# Interface variants of an antibody Fv against a PqqD family protein

The target is a small PqqD family protein from Actinomycetes. The site is a largely helical surface, bordered by strand and loop residues, that mixes acidic and hydrophobic side chains.

Target sequence: MTPDSVPVPRLDVRFRNIRGQVLIARGEDALELTEAAAFVFRRIDGTRTVRRIGEELAAEYGIGADEAVTDAGDVLTHLAEAGFIGVEAPSS

Starting Fv: VH: QVELVQSGAEVKKPGESLKISCKGSGYSFKLATIGWVRQAPGKGLEWMGIIRLYVGRTRYSPSFQGQVTISADKSISTAYLQWSSLKASDTAMYYCARSDPLAPFLIYDYWGQGTLVTVSS VL: DIALTQPASVSGSPGQSITISCTGTSSVLGSKNLVSWYQQHPGKAPKLMIYEVSKRPSGVSNRFSGSKSGNTASLTISGLQAEDEADYYCSSLTGDTNNLVFGGGTKLTVL

All structures and binding effects described here are computed, and none has been measured. Numbering runs sequentially along each chain and follows no antibody scheme. Binder residues are labelled heavy or light, and all others belong to the target. Each variant is built on the current lead and compared with it.

## Contacts around the second CDRs and CDR-H3

The first variant is heavy R59N + light E52S. Heavy R59 forms a salt bridge with target E67, while light E52 hydrogen-bonds to T34 and the E35 backbone. Predicted affinity decreases sharply, and no reliable complex is modelled. Both shorter side chains may fall short of their partners, but their effects cannot be separated.

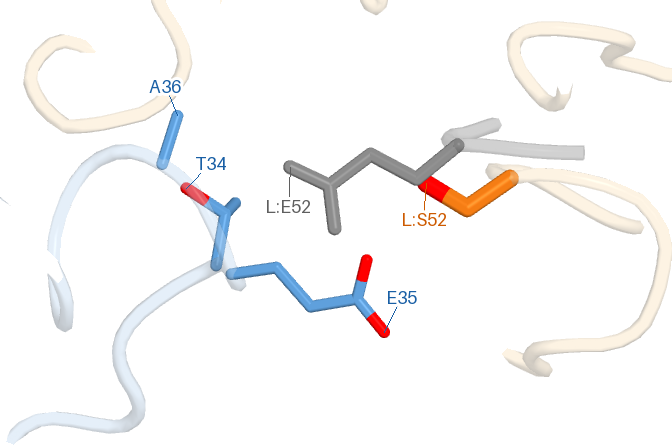
Light E52S beside target T34, E35 and A36, with the old side chain gray, the new one orange and target residues blue. Dashes in these pictures mark polar contacts in a single prediction; some don't hold up in repeat predictions, and the text doesn't count them.

Heavy G56D + light S31N changes two residues with no stable target contact. The pair is predicted to be beneficial and becomes the current lead. Heavy D56 still has no steady partner and light N31 only grazes Y61, so the contacts do not explain the gain.

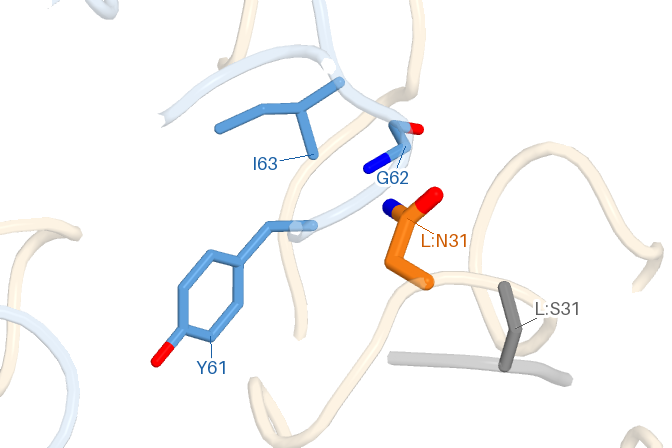
Light S31N near target Y61, G62 and I63.

In heavy Y54I + heavy L102V, the outgoing tyrosine rests on T77, and the leucine sits among target L31, L33, H78 and L79. This variant comes out far behind in the prediction. Its placement is uncertain; valine may be too short for the hydrophobic pocket, although the tyrosine swap could also contribute.

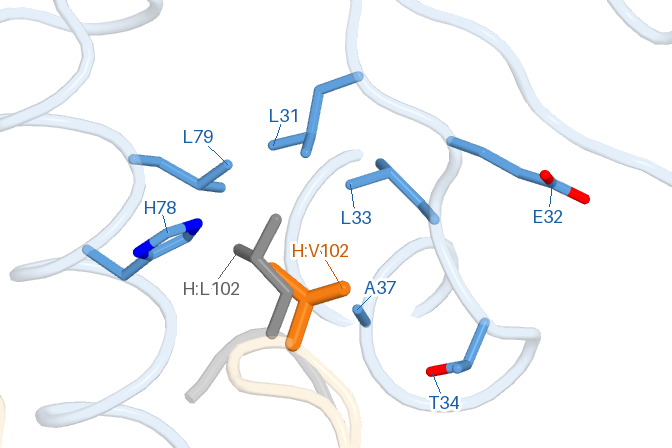
Heavy L102V with target L31, L33, H78 and L79.

Heavy L102I + light E52T alters the same leucine and the glutamate that, in the current lead, hydrogen-bonds to the E35 and A36 backbone. It ranks far lower in the prediction. The Fv shifts, putting heavy I102 against A36, L57, D71 and V75, while light T52 only brushes E35 and Y61. Heavy R57 gains a salt bridge to D74, but heavy R52 loses its bridge to E67. Branching close to the backbone may suit the original pocket poorly, though neither leucine swap is tested alone.

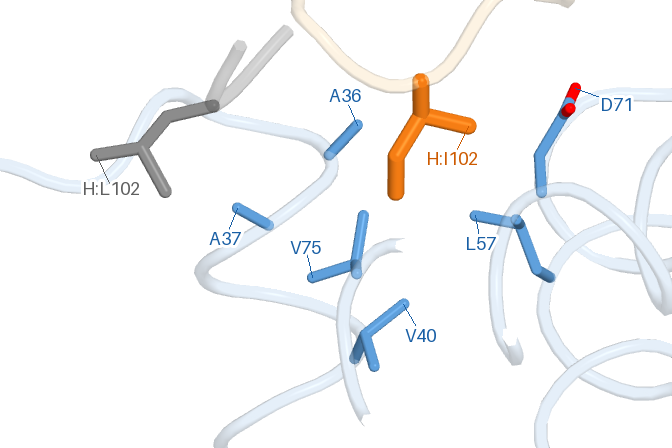
Heavy L102I with target A36, L57, D71 and V75, the old binder superposed on the new pose.

Heavy R52P replaces a CDR-H2 arginine that lies against T70 and forms salt bridges with E67, D71 and D74. The swap is predicted to be strongly deleterious, leaving no dependable binding mode. Proline cannot complement this acidic cluster and may also distort the backbone.

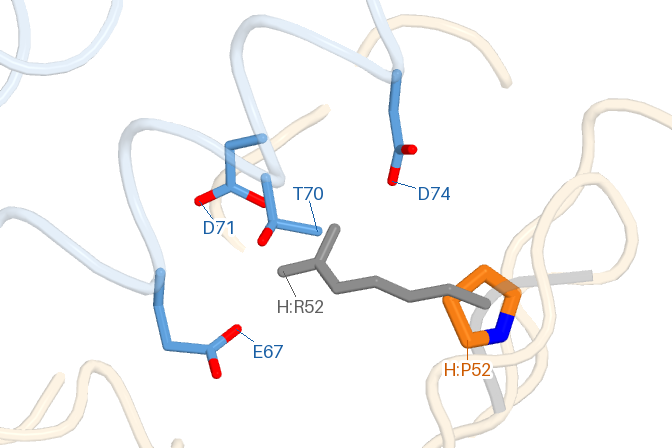
Heavy R52P superposed on the earlier pose, with target E67, T70, D71 and D74.

## The first CDRs and the light-chain side

In CDR-H1, heavy L31R exchanges a leucine that touches H78 and E81. Predicted affinity decreases, even though the arginine keeps the H78 contact, adds a backbone hydrogen bond to it and pairs with E81. An exposed salt bridge may not repay the cost of desolvating and ordering a flexible side chain.

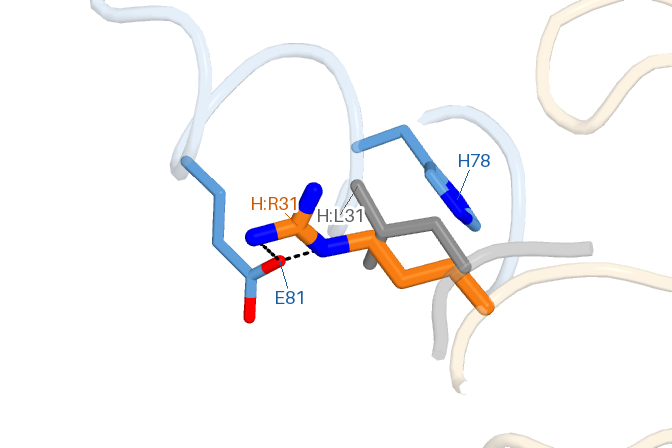
Heavy L31R beside target H78 and E81.

Heavy T33S + light L34V shortens a threonine that grazes D74 and a leucine that leans on Y61. The combination is expected to hurt. Heavy S33 still grazes D74, whereas light V34 meets I63 instead of Y61. Light K32 gains a hydrogen bond to the G62 backbone, but heavy L102 loses L79, and light E52 loses its T34 packing and E35 backbone bond. A subtle reseating of the Fv may be responsible.

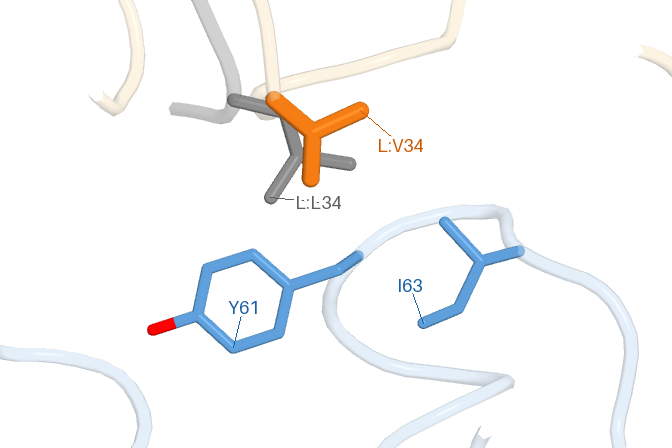
Light L34V with target Y61 and I63.

Light E52R + light N98V replaces the glutamate beside E35 and a CDR-L3 asparagine that contacts I63, G64 and E67 and hydrogen-bonds to the G64 backbone. The prediction places it far behind, without a well-defined complex. A positive charge near E35 looks attractive, but the loss of backbone hydrogen bonds at either position could outweigh it.

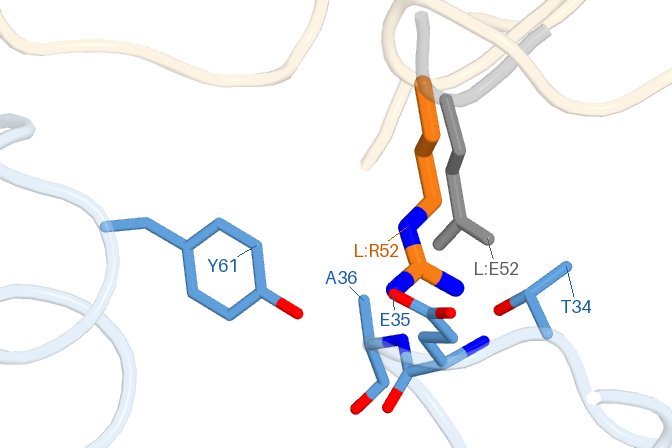
Light E52R superposed on the earlier pose, with target T34, E35, A36 and Y61.

Heavy F105P + light Y51S removes two aromatic rings: the CDR-H3 phenylalanine lies among A36, L57, Y61 and I63, and the framework tyrosine covers T34. Predicted affinity falls steeply. The Fv cannot be placed reliably, plausibly because the smaller residues leave these surfaces uncovered or proline reshapes the loop.

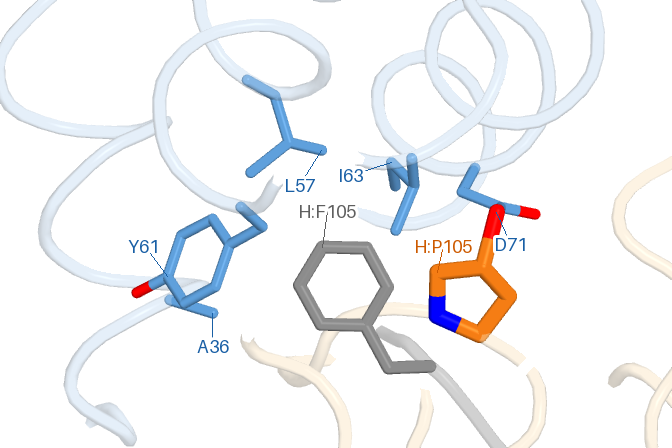
Heavy F105P with target A36, L57, Y61, I63 and D71.

The same phenylalanine contacts, along with the glutamate's bonds to the E35 and A36 backbone, are involved in heavy F105K + light E52T. These swaps are expected to hurt greatly, and no convincing pose emerges. Burying lysine in a hydrophobic patch is probably costly, and threonine may lack the glutamate's reach.

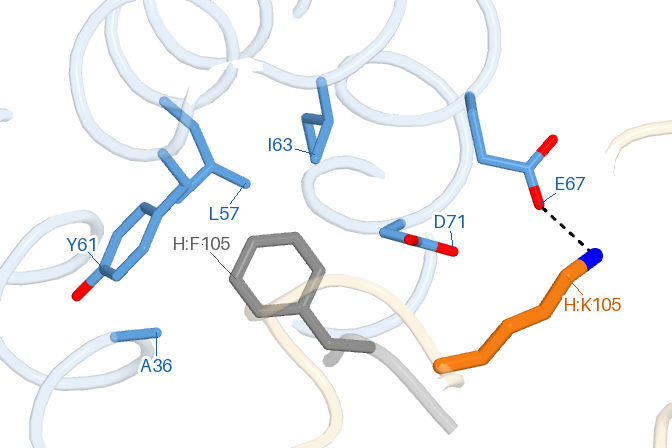
Heavy F105K with target A36, L57, Y61 and I63.

Light V28D + light K55R changes a valine with no steady contact and a lysine that pairs with E35 and hydrogen-bonds to the G20 backbone. The variant ranks lower in the prediction. Light R55 reproduces the lysine's interactions and light D28 gains none, so the contacts offer no clear cause.

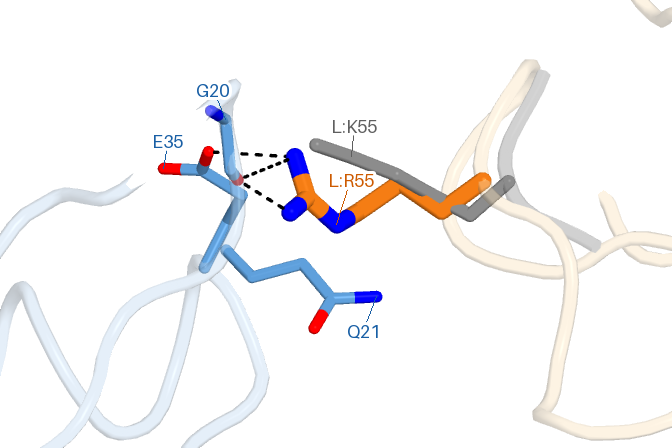
Light K55R near target G20, Q21 and E35.

Light E52K + light N98F revisits the residues that hydrogen-bond to the target backbone at E35, A36 and G64. A large decrease in predicted affinity follows, with no trustworthy pose. As with the arginine and valine pair, specific hydrogen bonds may matter more than relieving repulsion from E35.

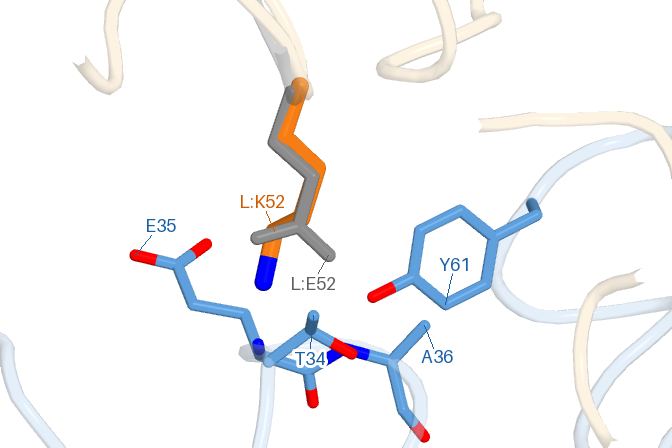
Light E52K superposed on the earlier pose, with target T34, E35, A36 and Y61.

## The helix from E67 to E81 and its neighbours

Heavy L31F puts an aromatic ring in place of the leucine against H78 and E81. Predicted affinity increases, and this variant becomes the current lead. The phenylalanine keeps both contacts and also reaches T77. Taken with the arginine result, this suggests that a broad nonpolar surface suits the position better than a charge.

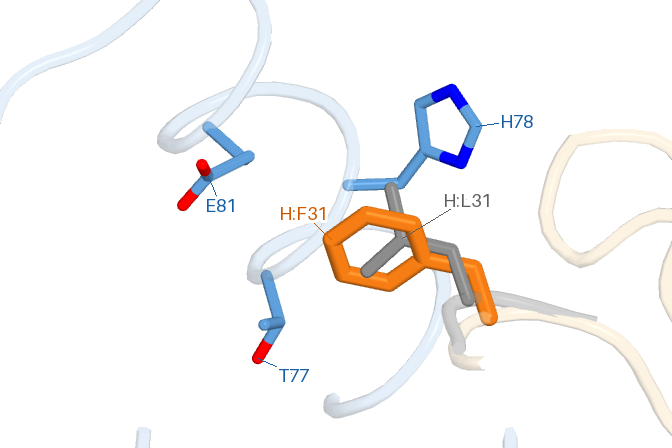
Heavy L31F beside target T77, H78 and E81.

Heavy R52N + heavy F105N swaps the arginine bridging E67, D71 and D74 and the phenylalanine contacting A36, L57, Y61, I63 and D71. It is predicted to be highly deleterious, and the binding mode is unresolved. Asparagine probably supplies neither the charge of one nor the hydrophobic bulk of the other.

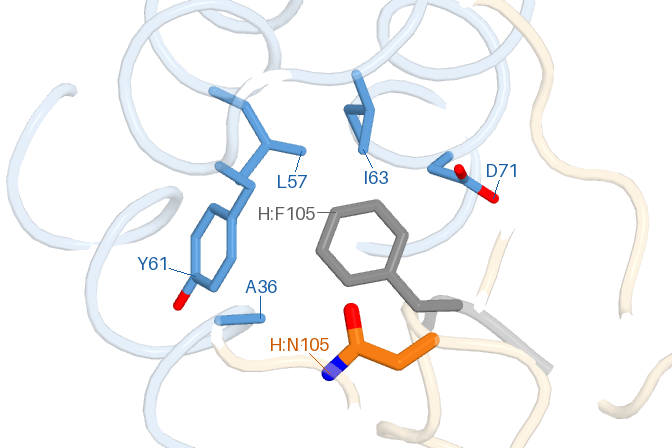
Heavy F105N superposed on the earlier pose, with target A36, L57, Y61, I63 and D71.

With heavy Y54H, the tyrosine on T77 gives way to a smaller ring. The variant comes out behind in the prediction. Histidine still touches T77, and heavy K30 gains a salt bridge to E81, so the contacts do not explain the loss; reduced reach or buried surface is one possibility.

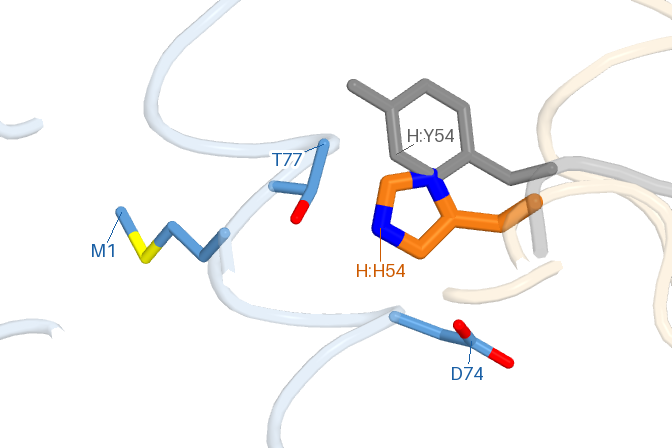
Heavy Y54H with target M1, D74 and T77.

Light K32R + light N98S alters two residues that touch I63, the asparagine also engaging G64 and E67. Predicted affinity drops substantially. Light R32 now lies against Y61 and bonds to its backbone, while light S98 retains only E67. Losing their I63 packing and the G64 hydrogen bond is a likely cause.

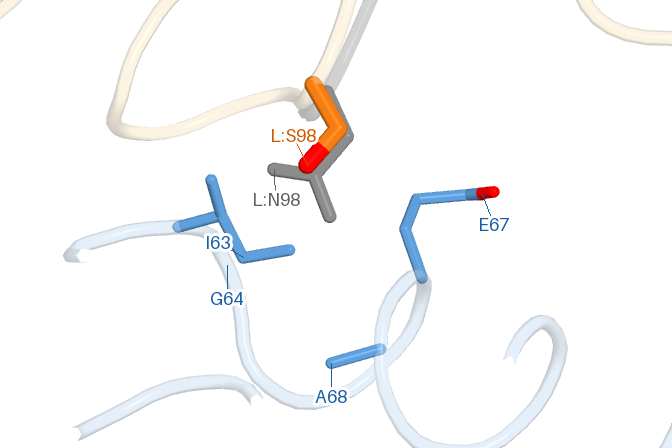
Light N98S with target I63, G64, E67 and A68.

Heavy L102D + heavy F105R changes both the leucine seated among target L31, L33, H78 and L79 and the phenylalanine on the patch around L57 and Y61. This variant ranks far lower in the prediction and yields no credible complex. Both swaps would push charge against largely nonpolar surfaces, presumably at a high desolvation cost.

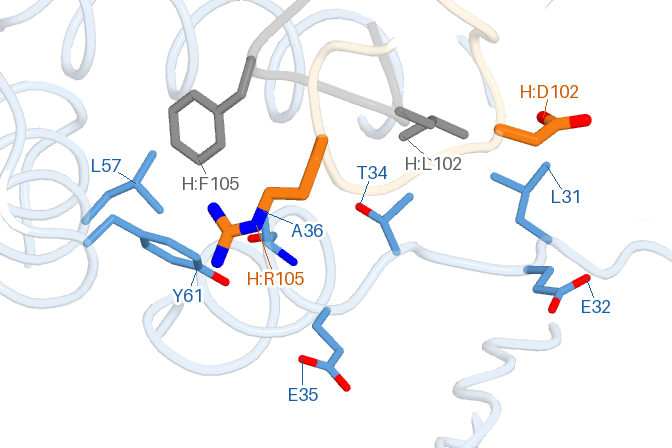
Heavy L102D + heavy F105R superposed on the earlier pose, with target L31, T34, A36, L57 and Y61.

Heavy Y54R + light T94A replaces the tyrosine on T77 and a CDR-L3 threonine with no stable contact. The pair is expected to help and is carried forward. Heavy R54 lies along G73, D74 and T77, forms a salt bridge with D74, and hydrogen-bonds to the M1 and T70 backbones. Elsewhere, heavy R52 adds a bond to the E67 backbone, heavy V55 meets T70, and heavy L102 reaches V75. Light A94 has no steady partner, which points toward the arginine, although the swaps are not tested separately.

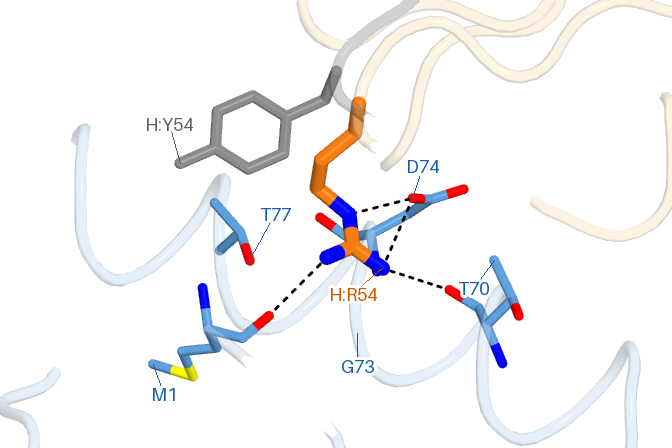
Heavy Y54R with target M1, T70, G73, D74 and T77.

## The whole interface

The best design overall carries heavy L31F + heavy Y54R + heavy G56D + light S31N + light T94A. It ranks far above the starting Fv in the prediction, and its interface is modelled with confidence.

Final Fv: VH: QVELVQSGAEVKKPGESLKISCKGSGYSFKFATIGWVRQAPGKGLEWMGIIRLRVDRTRYSPSFQGQVTISADKSISTAYLQWSSLKASDTAMYYCARSDPLAPFLIYDYWGQGTLVTVSS VL: DIALTQPASVSGSPGQSITISCTGTSSVLGNKNLVSWYQQHPGKAPKLMIYEVSKRPSGVSNRFSGSKSGNTASLTISGLQAEDEADYYCSSLAGDTNNLVFGGGTKLTVL

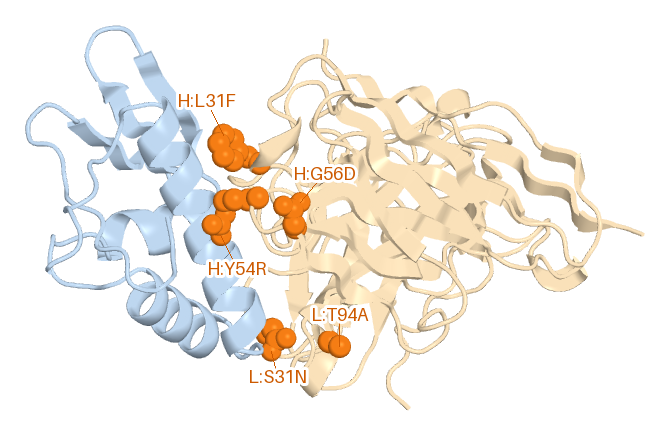
The final complex, with the target pale blue, the binder pale orange and side chains that differ from the start as orange spheres.

The predictions favor a hydrophobic CDR-H3 beside a positively charged CDR-H2. Heavy L102 fills the pocket around target L31, L33 and L79, and heavy F105 covers A36, L57, Y61 and I63. Arginines at heavy positions 52, 54 and 59 complement the acidic cluster of E67, D71 and D74. At heavy position 31, phenylalanine is preferred to leucine or arginine, although it retains only its E81 contact in the final model.

On the light chain, the predictions favor keeping light L34 on Y61, light K55 paired with E35, and light E52 and light N98 hydrogen-bonded to the target backbone. They disfavor proline at heavy 52, histidine at heavy 54, and charged, shortened or beta-branched replacements for the two CDR-H3 anchors. Reversing the charge of light E52 merely because E35 is close also finds no support. The CDR-H3 and light-chain preferences rest on paired swaps, so they are less certain for any one residue.